# Point mutations in a minibinder against a head-tail connector protein

Target, head-tail connector protein: MTIIDRVKIRIPEAKDGVLAELIISATDRILLRINKDELPAKLETIAVEIVAKMYRKMYYEGISSESADTLNVTFVDDIFAEYEEEFERWLKLDDESEGKNKLKVRFI

Starting minibinder, 72 residues: SFFEEVRAMAEALIEAVKQNPRALEVGFRELMRFIRERLSPDEIAEAKRIARELRRRIREYLRELAARRLAQ

Predicted starting complex, target first:
């Protein structure tokens, strides 16, 4: 099941083009944070959650009747801050996996 | 060259996404697989640069599309 399919379960009314834009934006930011070029499977659920939160902020909470639309990066930063500990945990696990491959436990 | 092939695949993916935004996720995964299977480590950096440019162009298109659809 693709990320867009999973987001559509949470937000059935969202249009595919809007979700595709949010997905590429959110995944690009995740990839930058973890320094990878493909989204790890373990982070797909987080990507789905972030996209759903971004959509709700932009189109249910941020589209409210304020005439000056300041859809700035601040609310996106706040959303990503909620997941910073999970990104750090993933990075630690990823680094430990690489370390084990390089530094094979020596038997004495 | 493989870079010309990567660019051709990238342009084809842009067109596929224009027809169906759902093509993005699967199509980009297939492009990255092609890059990893066909290129040496030294060549992968340039291929990744092409792939990042592809994602930027797709993102700009999808932002424009999303803006038009919300305005409707």
């Amino acid at each position: 099941m693709t990320i867009i399919d999973r987001v559509k379960i949470r937000i059935p009314e969202a249009k595919d083009g809007v979700l595709a834009e949010l997905i590429i934006s959110a995944t690009d930011r995740i990839l930058l944070r973890i320094n990878k070029d493909e989204l790890p499977a373990k982070l797909e659920t987080i990507a789905v959650e972030i996209v759903a939160k971004m959509y709700r902020k932009m189109y249910y909470e941020g589209i409210s009747s304020e005439s000056a639309d300041t859809l700035n990066v601040t609310f996106v930063d706040d959303i990503f801050a909620e997941y910073e500990e999970e990104f750090e945990r993933w990075l630690k696990l990823d680094d430990e996996s690489e370390g084990k491959n390089k530094l094979k436990v020596r038997f004495i | 060259s493989f870079f010309e092939e990567v660019r051709a695949m990238a342009e084809a993916l842009i067109e596929a996404v224009k027809q169906n935004p759902r093509a993005l996720e699967v199509g980009f995964r297939e492009l990255m697989r092609f890059i990893r299977e066909r290129l040496s480590p030294d060549e992968i950096a340039e291929a990744k640069r092409i792939a990042r440019e592809l994602r930027r162009r797709i993102r700009e298109y999808l932002r424009e599309l999303a803006a038009r659809r919300l305005a409707q």

The site centred on the target helix running from D16 to D28, where the nonpolar V18, A20 and I24 lay among acidic residues. It also took in the target's N-terminal residues and the loop bearing D37 and E38. The binder faced this surface with helices 2 and 3.

All structures and binding effects described here were computed, and none has been checked by experiment. Each mutant was made from, and compared with, the best design up to that point, termed the working design.

## 1. D42G

The D42G mutant ranked worse than the starting design and was set aside. Binder D42, in helix 3, had no persistent contact with the target, and the mutant could not be placed reliably. Contacts therefore do not explain the result, although glycine may have destabilised the helix.

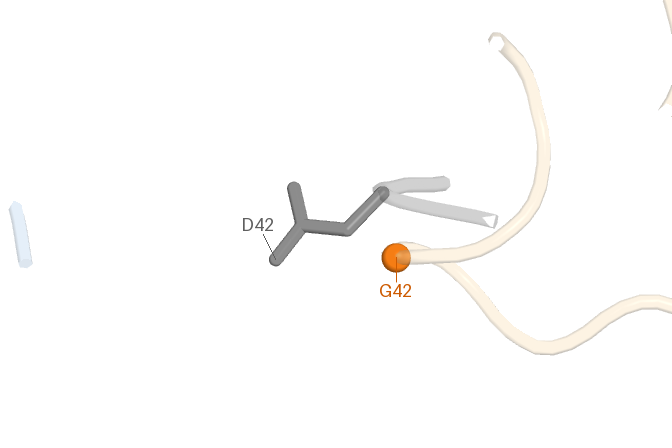
D42G, with the old side chain in gray and the new residue in orange; target residues, blue in close-ups, are too distant to appear here. The close-ups each come from a single predicted structure, whose polar contacts are dashed; the text follows the consensus of the predictions, so the two can differ.

## 2. M32Q

M32Q was predicted to diminish binding sharply and was rejected. Binder M32, in helix 2, had packed against target E38, whereas the mutant had no well-defined binding mode. Glutamine is similar in length to methionine but polar, so the position may need a nonpolar side chain.

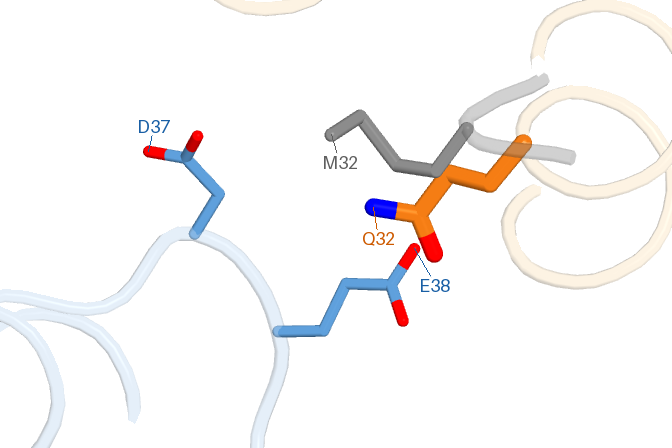
M32Q beside target D37 and E38.

## 3. R59H

With R59H the modelled interaction became stronger, and this mutant became the working design. The arginine, in binder helix 3, had only rested against target I24. Histidine packed against target E21, I24 and S25 and hydrogen-bonded to E21 and S25, suggesting that a compact polar ring suited this patch better than a long cation. Elsewhere, binder L70 gained contact with target M58, and binder R55 lost its packing against target I24.

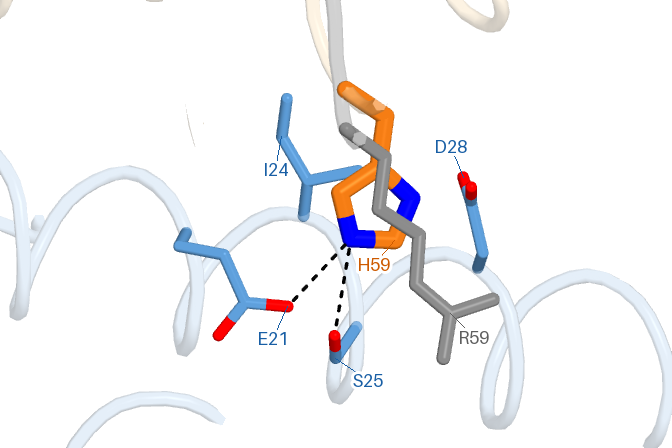
R59H with target E21, I24, S25 and D28.

## 4. R63A

The R63A mutant ranked far worse and was dropped. Binder R63, one helical turn beyond H59, had packed against target E21 and formed a salt bridge with it. Alanine has neither the reach nor the charge for that pairing, a plausible cause of the loss, although the mutant's position on the target was uncertain.

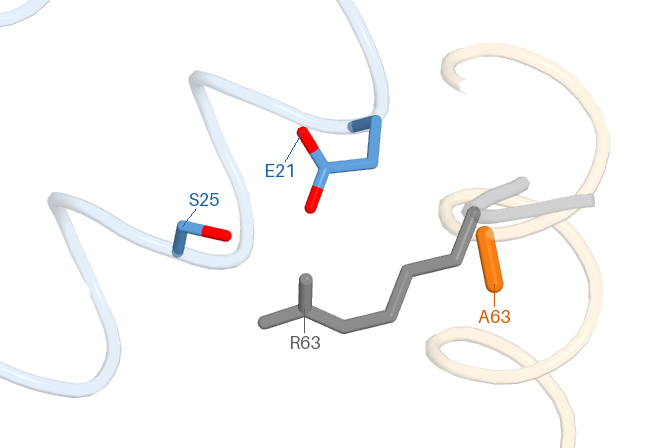
R63A, laid onto the earlier design's pose, with target E21 and S25.

## 5. F28W

F28W was predicted to boost binding and was carried forward with R59H. Neither aromatic residue at this helix 2 position contacted the target consistently in this comparison. Binder R55 regained its packing against target I24, while binder R69 moved away from the like-charged target K15. The benefit may thus have been indirect, with the larger ring adjusting how the helices sat.

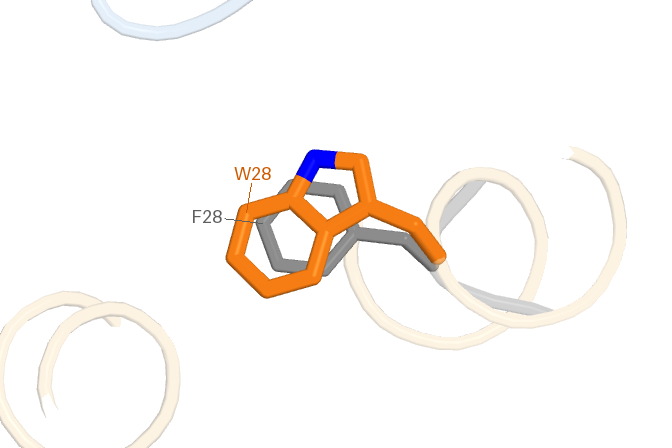
F28W, with no target residue near enough to be drawn.

## 6. R22A

The modelled interaction weakened with R22A, so arginine was retained. Binder R22, in helix 2, had packed against target I4 and D16 and formed salt bridges with D5 and D16. Alanine kept only the I4 contact. The two bridges apparently outweighed any repulsion between the arginine and nearby target K8.

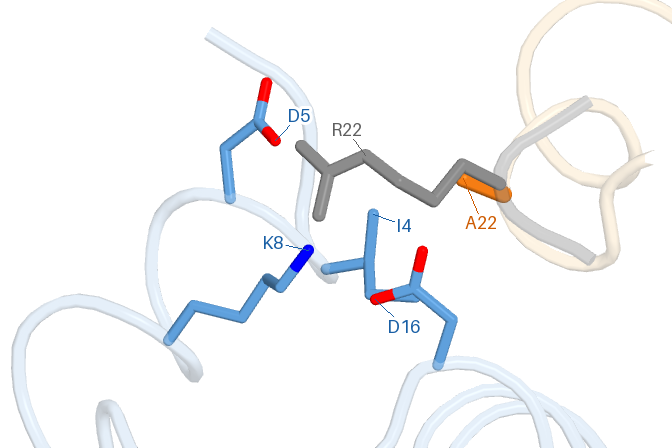
R22A among target I4, D5, K8 and D16.

## 7. K48S

K48S was predicted to be strongly deleterious and was not kept. From helix 3, binder K48 had lain against target D37 and formed a salt bridge with it, whereas the short, uncharged serine made no lasting contact. Binder R69 returned to target K15, but the lost charge pair at the acidic loop seems the likelier cause.

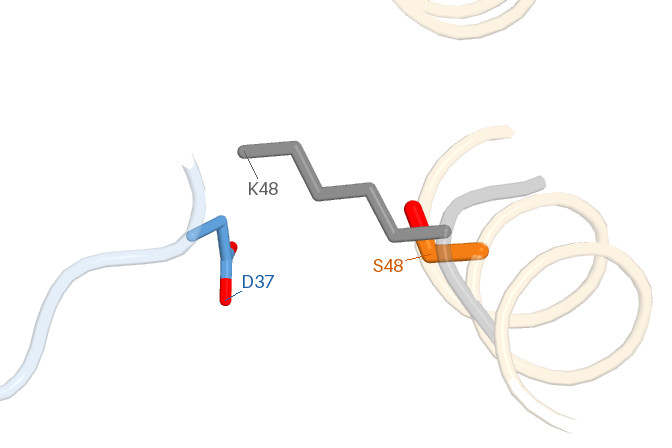
K48S opposite target D37.

## 8. M32Q

M32Q, now made alongside R59H and F28W, again ranked far worse and was discarded. This time glutamine packed against target E38 as methionine had, and binder R69 came close to the like-charged target K15. The local contacts do not account for so large an effect. Both results would fit a role for methionine's hydrophobicity, perhaps in packing within the binder.

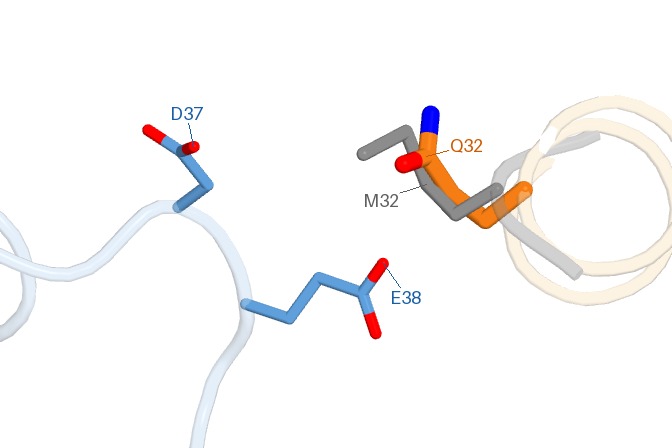
M32Q with target loop residues D37 and E38.

## 9. R22Y

R22Y was predicted to diminish binding, and the working design stayed as it was. Tyrosine packed against target I4, K8, D16, L19 and A20 and hydrogen-bonded to the side chain and backbone of D16, but gave up arginine's salt bridges to D5 and D16. Binder W28, L62 and L65 gained contacts, while binder P21 left target D16 and G17 and binder R55 lost its hydrogen bond to target T27. In this background, broader packing seemingly did not repay the losses.

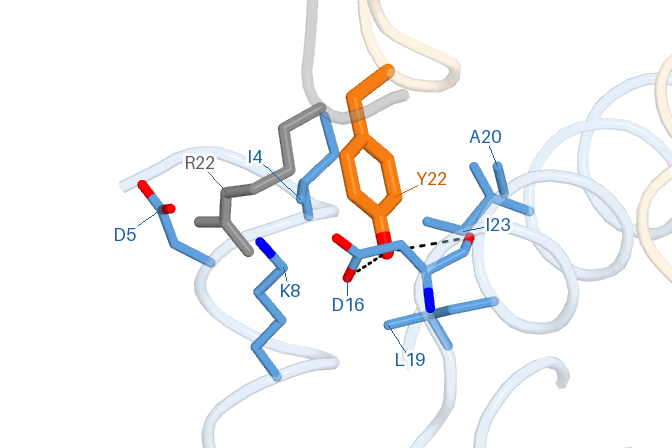
R22Y with target I4, D5, K8, D16, L19, A20 and I23.

## 10. L62F

The modelled interaction became much weaker with L62F, which was rejected. Binder L62, in helix 3, had fitted against target A20 and E21. Phenylalanine also reached G17, but packing was lost between binder P21, R22 and R55 and target G17, D16 and I24, respectively. The bulky ring probably crowded a close-fitting part of the interface.

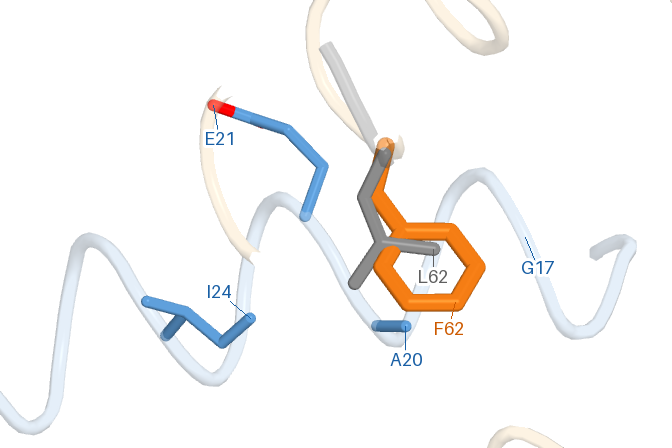
L62F against target G17, A20, E21 and I24.

## 11. R69E

The R69E mutant ranked better, and the mutation joined R59H and F28W in the working design. The arginine, late in binder helix 3, had packed against target V18. Glutamate instead packed against target K15 and G17 and hydrogen-bonded to the backbone of G17 and V18. These two residues lie in the first turn of a helix, where free amide groups attract a carboxylate, so helix capping is a likely explanation. Binder L65, A66 and L70 also gained packing against target G17, E21 and V18, respectively.

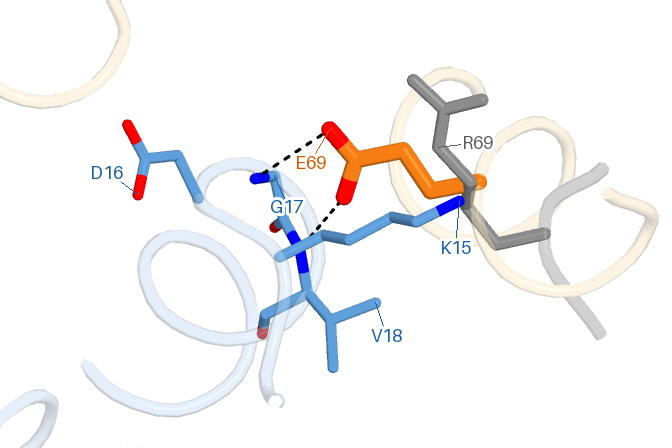
R69E with target K15, D16, G17 and V18.

## 12. R29K

R29K was predicted to be neutral and was not adopted. Binder R29, in helix 2, had only grazed target E38, whereas lysine formed a salt bridge with target E44. The new pair brought no evident advantage, perhaps because surface charges are already well satisfied by water.

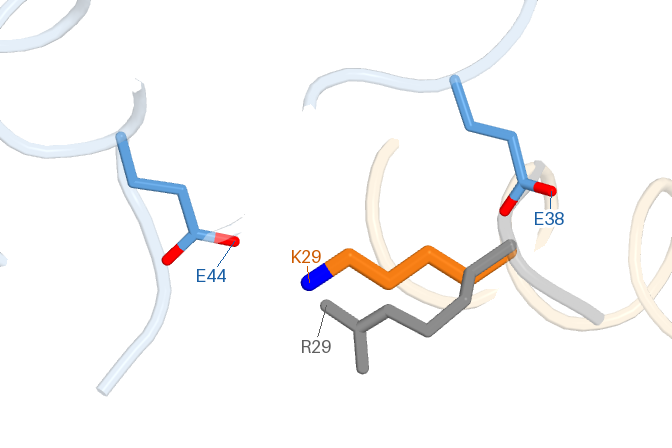
R29K near target E38 and E44.

## 13. W28S

W28S ranked far worse, and tryptophan stayed. In the working design as it now stood, binder W28 hydrogen-bonded to the backbone of target D37. Serine lost that bond and touched target I108 instead. Target D37 also lost its packing with binder K48 and a salt bridge with binder R52, and binder R55 slipped off target I24. The large ring may therefore have helped position the neighbouring contacts.

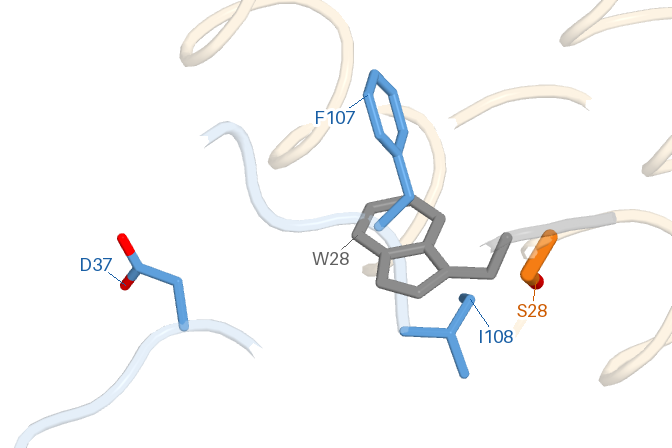
W28S with target D37, F107 and I108.

## 14. L54A

L54A left the modelled interaction essentially unchanged and was not carried forward. Neither leucine nor alanine at this helix 3 position engaged the target steadily, consistent with a side chain outside the interface.

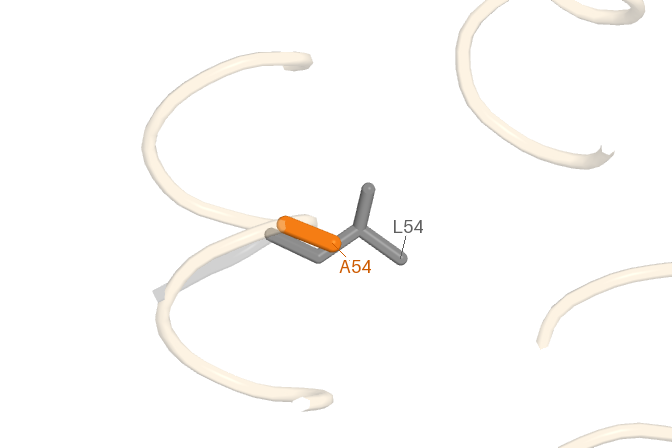
L54A, with no target residue close enough to be shown.

## 15. R63P

R63P was predicted to diminish binding greatly and was discarded. Proline still touched target E21 but could not form arginine's salt bridge, and binder H59 lost its hydrogen bonds to target E21 and S25. New packing of binder I58 and L62 against target I24 did not compensate. Proline may have distorted helix 3, but the similarly poor ranking of alanine points to the loss of arginine itself.

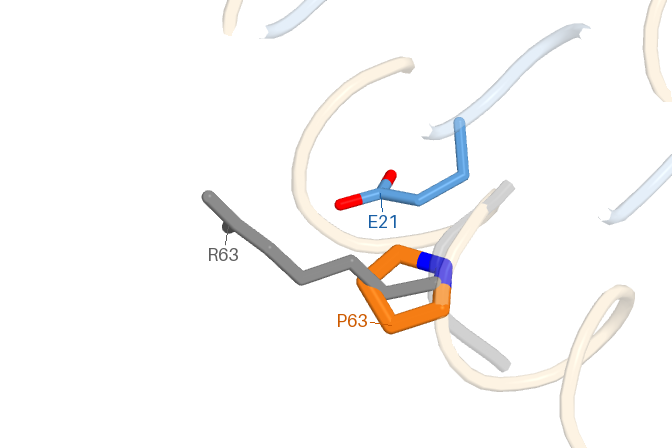
R63P facing target E21.

## 16. Q72M

The Q72M mutant ranked about level with the working design, which was retained. Both glutamine and methionine merely brushed target K15 from the binder's C-terminus, probably too lightly for their chemistry to matter.

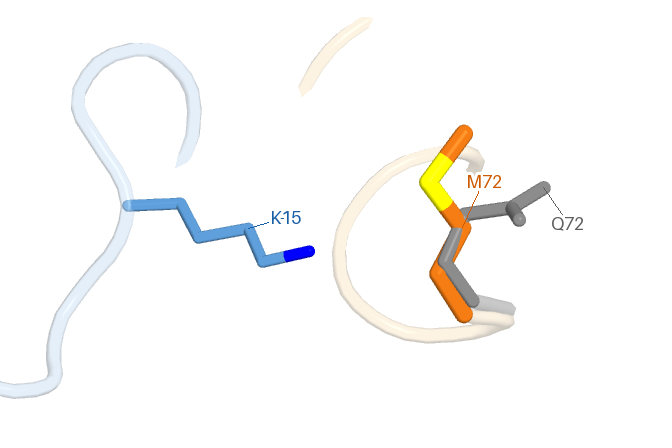
Q72M near target K15.

## 17. R22Y

R22Y, repeated with R69E present, was predicted to be neutral and was not adopted. Tyrosine again traded the salt bridges to target D5 and D16 for packing against I4, K8, D16, L19 and A20, with a hydrogen bond to D16. Binder P21 lost contact with target D16, and binder E25 lost its hydrogen bond to the backbone of target I3. The exchange appeared to break even here, so its cost may depend on the surrounding sequence.

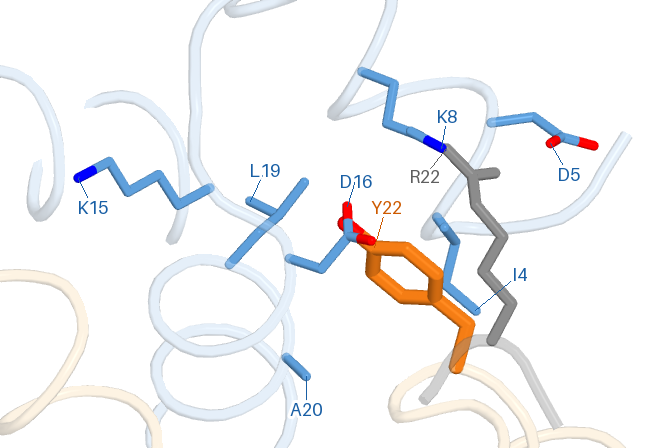
R22Y with target I4, D5, K8, K15, D16, L19 and A20.

## Final design and target preferences

The best design combined R59H, F28W and R69E. It ranked far better than the starting design, and its interface was predicted with confidence.

Final sequence: SFFEEVRAMAEALIEAVKQNPRALEVGWRELMRFIRERLSPDEIAEAKRIARELRRRIHEYLRELAARELAQ

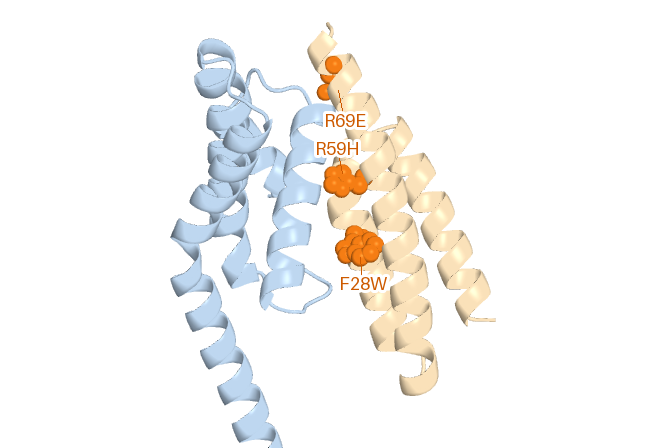
The final complex, with the target in pale blue, the binder in pale orange and the side chains that differ from the start as orange spheres.

The predictions favored cationic binder residues opposite the target's acidic groups, above all K48 at target D37 and R63 at target E21. At binder position 22, facing target D5 and D16, arginine outranked alanine, and tyrosine at best matched it. Binder R36, R52 and R55 also formed salt bridges, to target E38, D37 and D28, but were not mutated.

Positive charge was not preferred everywhere. The models favored histidine at binder position 59, hydrogen-bonding to target E21 and S25, and glutamate at 69, meeting the backbone of target G17 and V18. They also favored a large aromatic at binder position 28, tryptophan over phenylalanine, along with nonpolar methionine at 32 and a leucine-sized residue at 62.

The changes to avoid in the binder, by these predictions, were removing the charge at 48 or 63, shrinking 22 or 28, making 32 polar, enlarging 62, and placing glycine at 42 or proline at 63 in helix 3.